The target is an acyl carrier protein from Pseudomonas: MDIKTQIETLLSSFWDKRAQDIIDDPLSTDELGAPLDSISAVDAFVGIDKLVQRKLPVELIIRHGGYNSKVQFITEITDKVLRHLKEQPK

The starting design is this 78-residue minibinder: MKKYKTKLLYTEFGDDIYFLLEIKSIEDPNNKISLFAKYDKKTKVADATIYDGDDEEIERATMTLKELEDLIEILKNL

A model of the two together, with the target as the first chain:
């Protein structure tokens, strides 16, 4: 299993455990963020850092307003992690 | 006329504490900003950045943890 697939699998599992349903209620004022906020996304890097065996610059990789879909979460983080690994091979 | 909602989150990851303060206009949901900060417990320096709704950097500054906490408190009361 290549590193890209391993990262995507980790992120998919993380999303399924942590993402919150957004209630589409125009009268509700208590919900501000995306289904998965950027602070939750930081927590996903506990596993990603172990997988790639380095401390990734999380603050440069994540979307700071959070993620609106599972596909966005997986695709954006995976692409940025892989790009970082190519630019910083060790 | 306009009202804002705020949400503060934080998490500790290794030697860093990450903070997120989201500020969103109730009247215009596209009018939002995020204060995102990384506090390094070893150096005791916080690196705080404000992002707009398109995840573009508006402003960046370094500060102490106390200064970051004071900034967050000011912004929560807008």

The binder lays four strands across a site of helices and loops. On the target, I39 and V42 form a greasy centre, with D37, D43 and D49 offering negative charge nearby. The loop around L32 lies to one side, and E59 and H64 to another. All structures and outcomes here are computed, with each mutant judged by its predicted interface rather than by experiment.

Binder L9 rests against target D37 and I39, while binder S34 only grazes target H64 and G65. Would L9R/S34N be expected to bind less well than the starting design? No, it is predicted to bind better, and becomes the working design. R9 keeps the leucine's contacts, adding a salt bridge to target D37 and a hydrogen bond to target S40, despite the like charge of target R18 nearby. N34 stays marginal, so arginine is the likelier contributor, though the two changed together.

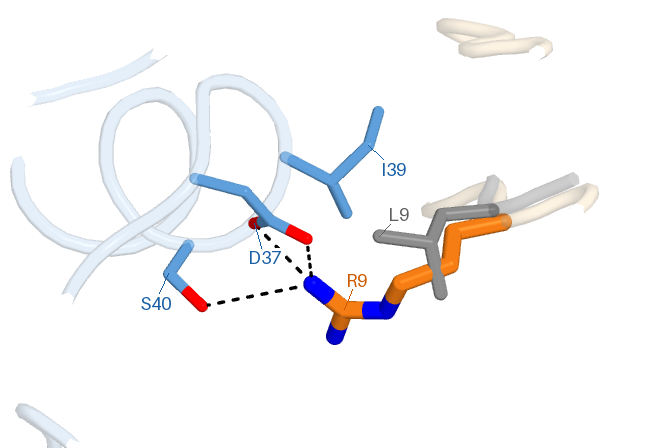
L9R beside target D37, I39 and S40, with the old side chain gray, the new one orange and target residues blue. These views use one predicted model apiece and draw its polar contacts as dashes; the description keeps to bonds found in a majority of the models.

On the second strand, binder L20 also leans on target D37 and I39. Is L20N a poorer binder in the model? No, a better one, and it is carried forward. N20 touches only target I39, while binder K32, N34 and F36 gain contacts with target G65, H64 and V42, respectively. A smaller, polar side chain may let the sheet settle more comfortably.

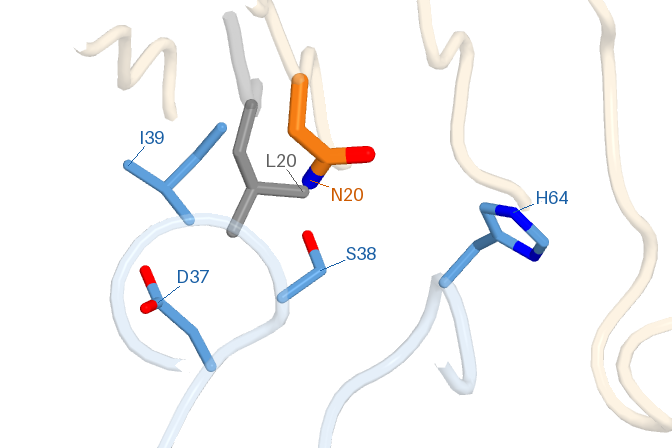
L20N with target D37, S38, I39 and H64.

Binder Y10 skims target I39, and binder F13 lies against target V42, F45, V46 and D49. Does Y10S/F13R leave predicted binding unchanged? No, it goes up, and both mutations join the working design. S10 remains peripheral. R13 runs along target V42, F45, K55 and V58, forms a salt bridge with D49 and hydrogen-bonds to the L56 backbone. A long chain with a charged tip seems to suit this mixed surface, but the pair leaves the credit unassigned.

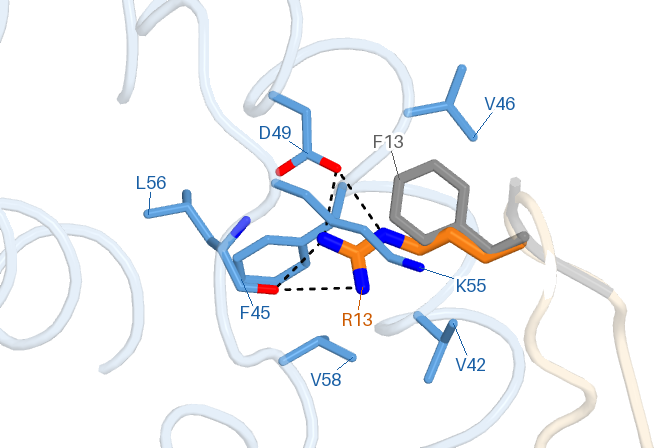
F13R among target V42, F45, V46, D49, K55, L56 and V58.

Binder S10 hardly reaches target I39, and loop residue P29 hardly reaches target D24. Would S10F/P29S bind less well than the working design? No, about as well by prediction, and the working design stands. F10 gains no real contact and S29 has no steady partner, so both probably lie too far out to matter.

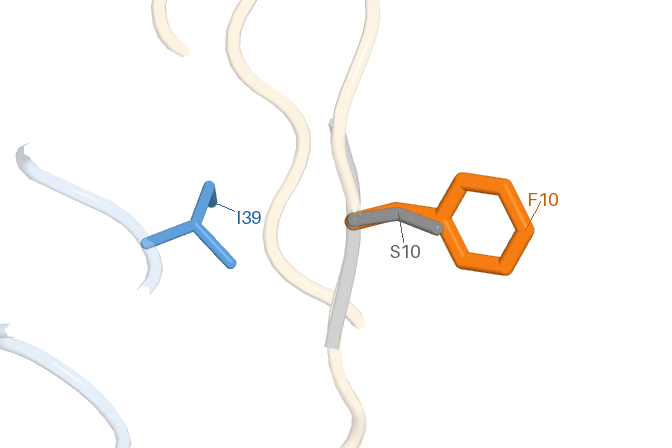
S10F near target I39.

Binder F19 only brushes target I39. Is F19A modelled as a poorer binder? Yes, and it is dropped. A19 brushes the same residue, but binder K7 and E22 lose hold of target L32. The effect may be indirect, since the contacts at position 19 don't explain it.

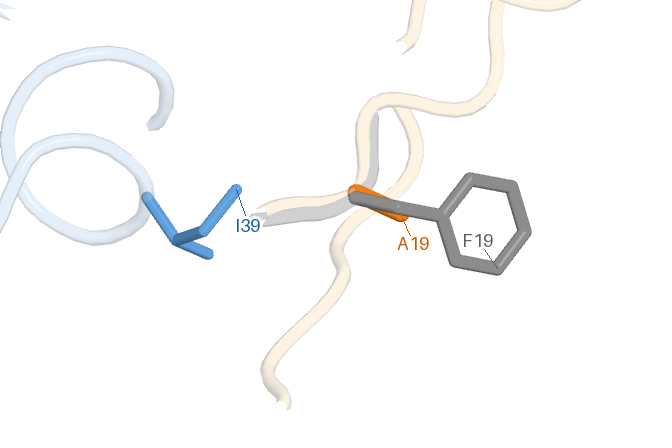
F19A near target I39.

Binder D15 sits at the fringe of target K55, while binder K24 pairs with target D24 and touches L32. Does D15E/K24R leave computed binding unchanged? Yes, roughly, so it is not adopted. E15 stays at the fringe, and R24 keeps target L32 but loses the salt bridge, which appears dispensable.

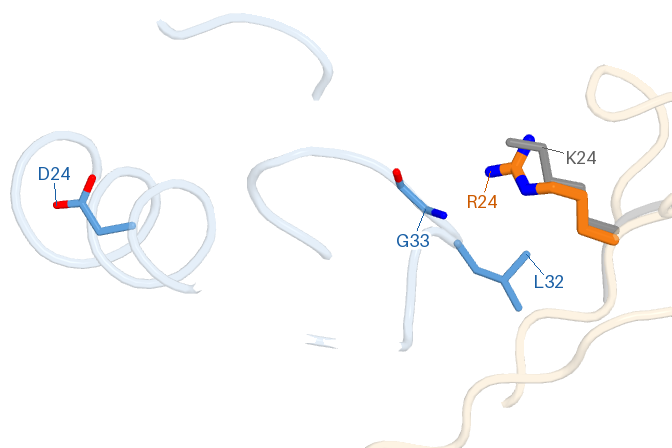
K24R with target D24, L32 and G33.

Binder K38 lies along target E59 in a salt bridge, and binder D54 grazes target R63. Would K38R/D54N be predicted to bind less well? No, about as well, and nothing is carried forward. R38 preserves the charge and the bridge, while N54 gives up a contact that was faint anyway.

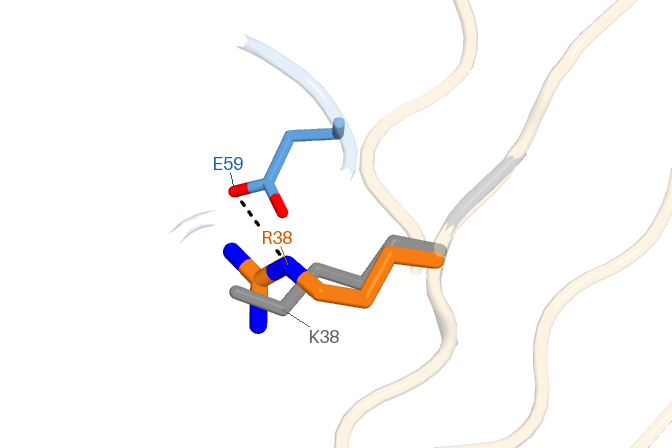
K38R beside target E59.

Binder K5 forms a salt bridge with target D24, hydrogen-bonds to the D25 and S28 backbones and touches L32. Binder F36 nestles among target S38, V42, E59, I62 and H64. Is K5E/F36L a poorer binder in the prediction? Yes, far poorer, and it is discarded. E5 is left skimming target L32, and L36 retains only target H64. An acid facing an acidic loop and a smaller side chain in the ring's place could each be costly.

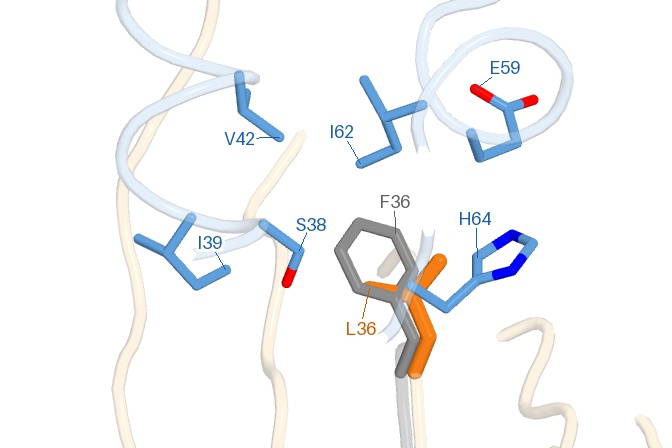
F36L among target S38, I39, V42, E59, I62 and H64.

Binder K7 touches target L32 and hydrogen-bonds to its backbone, while binder Y51 lies against target H64 and hydrogen-bonds to it. Does K7A/Y51L leave modelled binding unchanged? No, it falls sharply, so neither is kept. A7 has no steady contact, and binder K5, E22 and K24 also let go of target L32. L51 still touches target H64 but has no hydroxyl to bond with. Either loss might account for the fall.

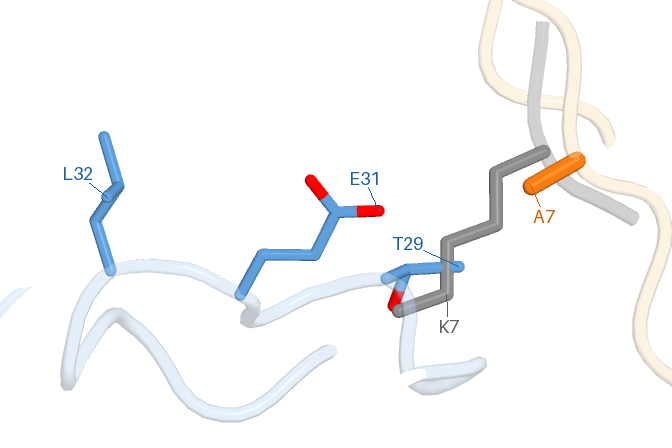
K7A with target T29, E31 and L32.

Back at the salt bridge between binder K38 and target E59, would K38D be expected to bind less well? No, about as well, and the working design stays. D38 puts a negative charge near the target's glutamate at no evident cost. With lysine, arginine and aspartate all tolerated, this bridge probably contributes little.

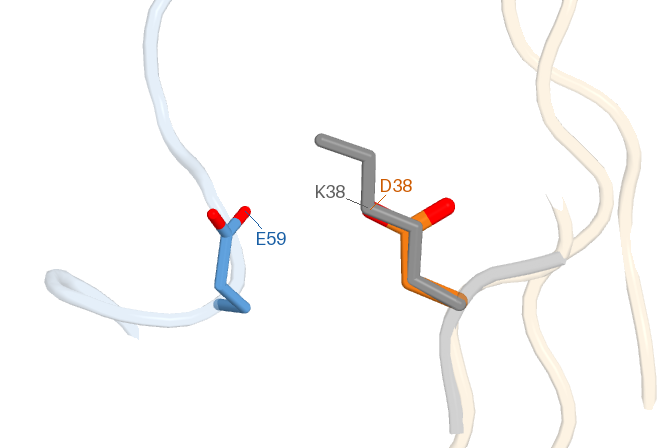
K38D beside target E59.

Binder R9 pairs with target D37, and binder R13 with target D49. Is R9Y/R13Q predicted to be a poorer binder? Yes, and it is set aside. Y9 still touches target D37 and I39, while Q13 touches target V46 and hydrogen-bonds to the V42 backbone. Both salt bridges are gone, a plausible cause, though they need not matter equally.

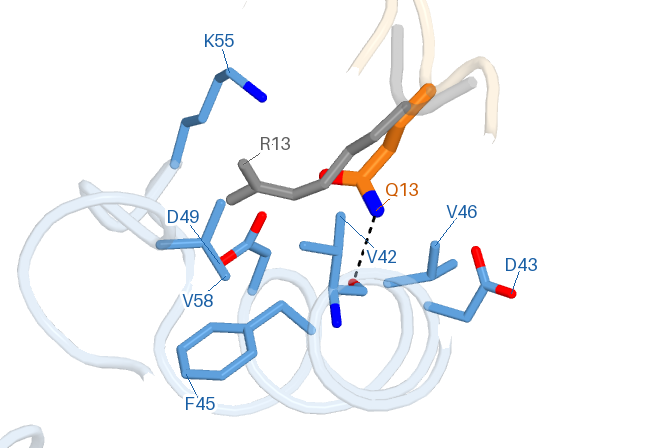
R13Q with target V42, D43, F45, V46, D49, K55 and V58.

Binder K5 holds the target's D24 loop, and binder K32 hydrogen-bonds to the backbone of target G65. Does K5T/K32L leave predicted binding unchanged? No, it goes down, and both lysines stay. Neither replacement finds a steady partner, and binder K7 and E22 slip off target L32. Threonine likely lacks the reach for the loop, and leucine's side chain cannot donate a hydrogen bond.

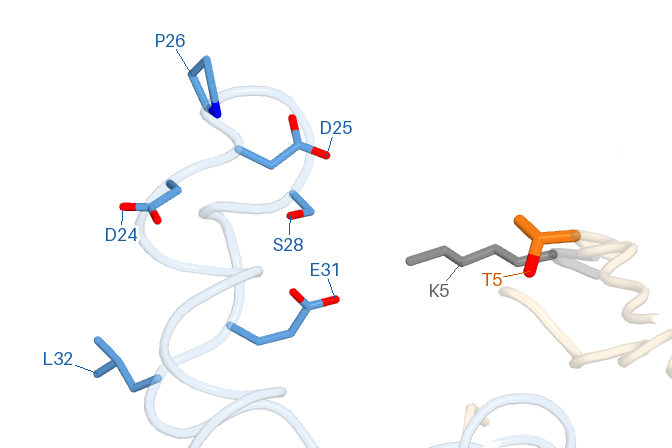
K5T with target D24, D25, P26, S28, E31 and L32.

Binder R9 meets target D37, I39 and S40. Would R9Y on its own bind less well in the model? Yes, much less well, so arginine stays. Y9 covers target D37 and I39 without the salt bridge or the hydrogen bond to S40, and binder F36 loses target S38 and V42. This isolates position 9 and suggests that its charged tip matters. The contacts don't explain why adding R13Q gave a milder loss.

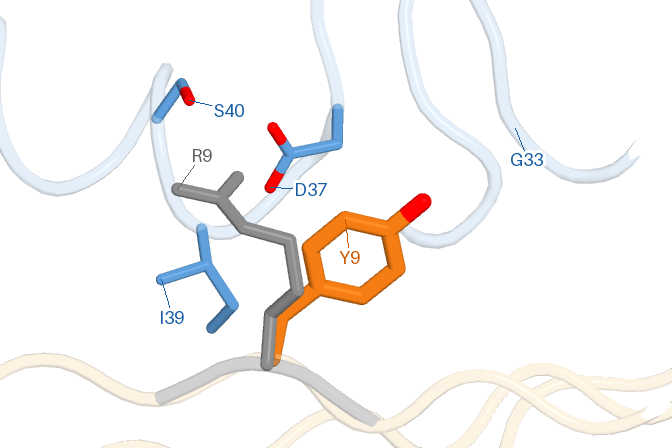
R9Y with target G33, D37, I39 and S40.

Binder T6 scarcely meets target L32, while binder N34 rests on target H64. Is T6V/N34S a poorer binder by computation? Yes, and it is not kept. V6 remains marginal, S34 only skims target H64 and G65, and binder K7 and E22 lose contacts at target L32. Asparagine's extra reach may help, though T6V could share the blame.

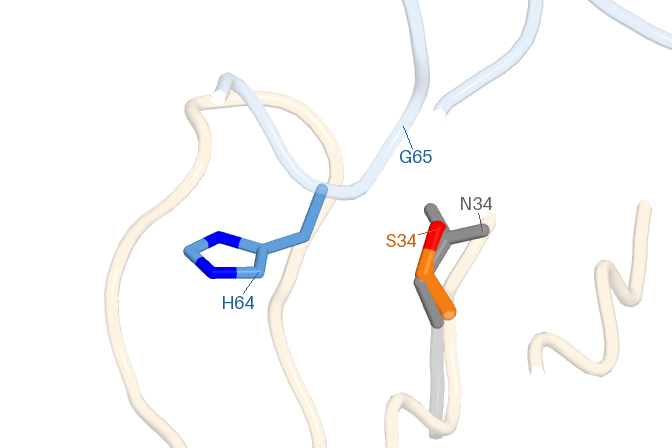
N34S beside target H64 and G65.

Binder Y18 covers target V42 and V58, and binder Y51 bonds to target H64. Does Y18E/Y51S leave expected binding unchanged? No, it drops steeply, and the mutant is rejected. The model cannot place it reliably, so new contacts can't be read. Removing two rings and putting an acid against greasy valines are plausible reasons.

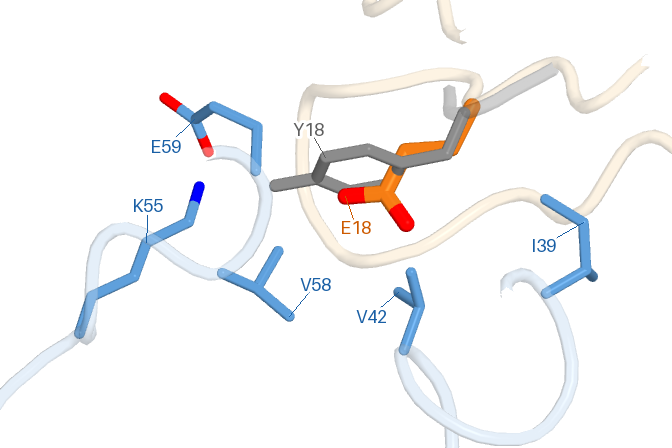
Y18E, laid onto the working design's pose, with target I39, V42, K55, V58 and E59.

Binder N34 and F36 both touch target H64, with F36 also reaching target S38, V42, E59 and I62. Would N34K/F36Y be predicted to bind less well? Yes, far less well, and it too is rejected. Its position on the target is uncertain. The added hydroxyl may not fit among those neighbours, or the lysine may intrude.

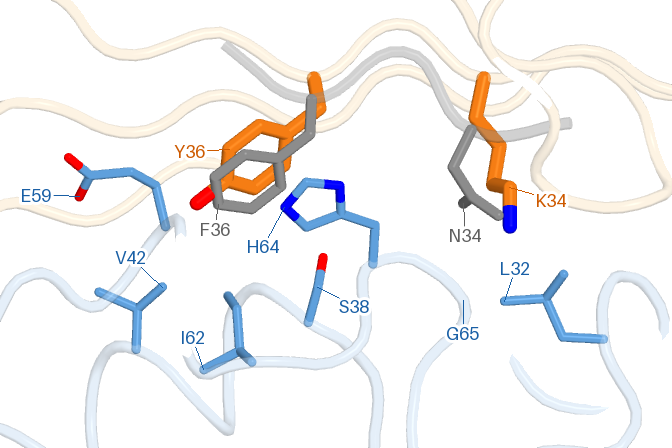
F36Y and N34K with target L32, S38, V42, E59, I62, H64 and G65.

Binder F19 skims target I39, and binder K24 meets target D24 and L32. Is F19D/K24R a poorer binder in the model? No, an equivalent one, and the working design holds. D19 stays peripheral, while R24 trades the salt bridge for a hydrogen bond to the backbone of target L32. Since aspartate is tolerated here, the loss with F19A cannot simply mean that position 19 needs a ring.

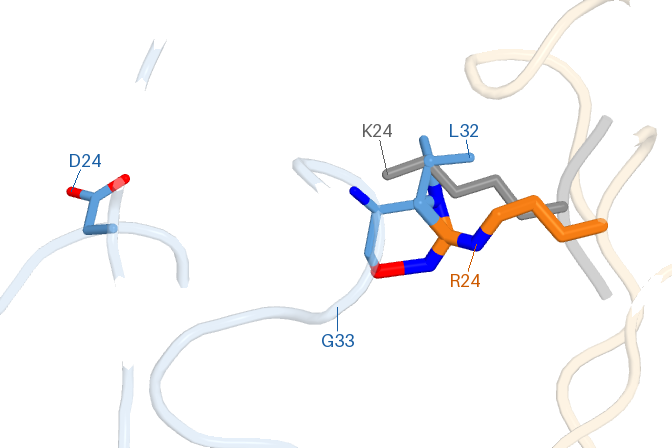
K24R beside target D24, L32 and G33.

Binder K5 grips the target's D24 loop, and binder R13 stretches from target V42 to D49 and L56. Does K5N/R13Y leave computed binding unchanged? No, it goes down, and neither is adopted. Y13 touches target V46 and K55 and hydrogen-bonds to D49, but N5 has no steady partner and contacts with target L32 thin out. Each mutant lacking K5 has fared worse, which points to that lysine, although it never changed alone.

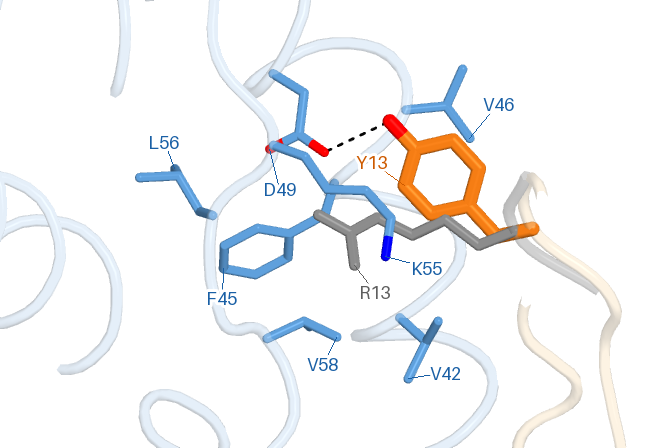
R13Y among target V42, F45, V46, D49, K55, L56 and V58.

Binder R13 bonds to target D49 and L56 and lies along V42, F45, K55 and V58. Would R13A be expected to bind less well? No, about as well, and R13 stays in the working design. A13 merely grazes target V42 and K55, so the arginine's many contacts seem to add little overall. The earlier gain from Y10S/F13R may instead have come from removing one of the rings.

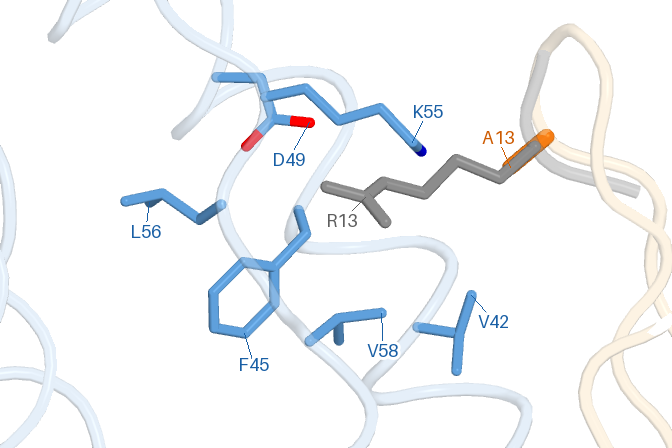
R13A with target V42, F45, D49, K55, L56 and V58.

The best design is therefore L9R/Y10S/F13R/L20N/S34N, predicted to bind far better than the start and with a confidently modelled interface: MKKYKTKLRSTERGDDIYFNLEIKSIEDPNNKINLFAKYDKKTKVADATIYDGDDEEIERATMTLKELEDLIEILKNL

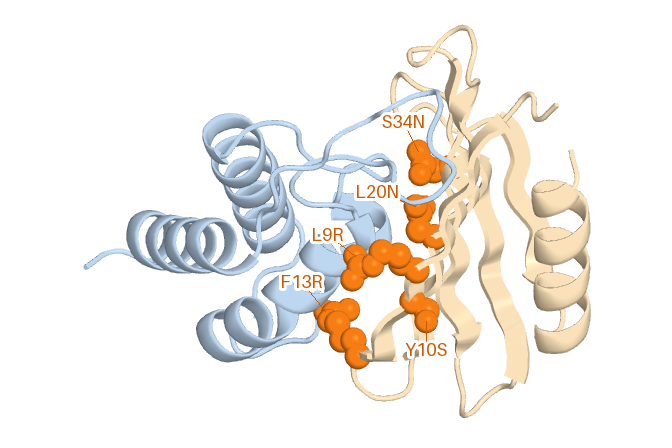
The final complex, with the target pale blue, the binder pale orange and side chains that differ from the start as orange spheres.

The predictions most clearly favor arginine at binder position 9, where it can lie along target I39 and bond to D37 and S40. They also prefer asparagine to leucine at binder position 20. On evidence from paired mutations, they favor keeping binder Y18 and F36 over the target's V42 patch, Y51 and N34 against target H64, and the long, positive K5 and K7 at the target's D24 to L32 loop. Binder T11 and D16, which meet target D43 and K55, were never tested.

Binder positions 13, 24 and 38 look forgiving despite their salt bridges. The changes to avoid, by prediction, are tyrosine at position 9, alanine at 19, shortening or reversing the charge of K5, and disturbing the rings at 18, 36 and 51.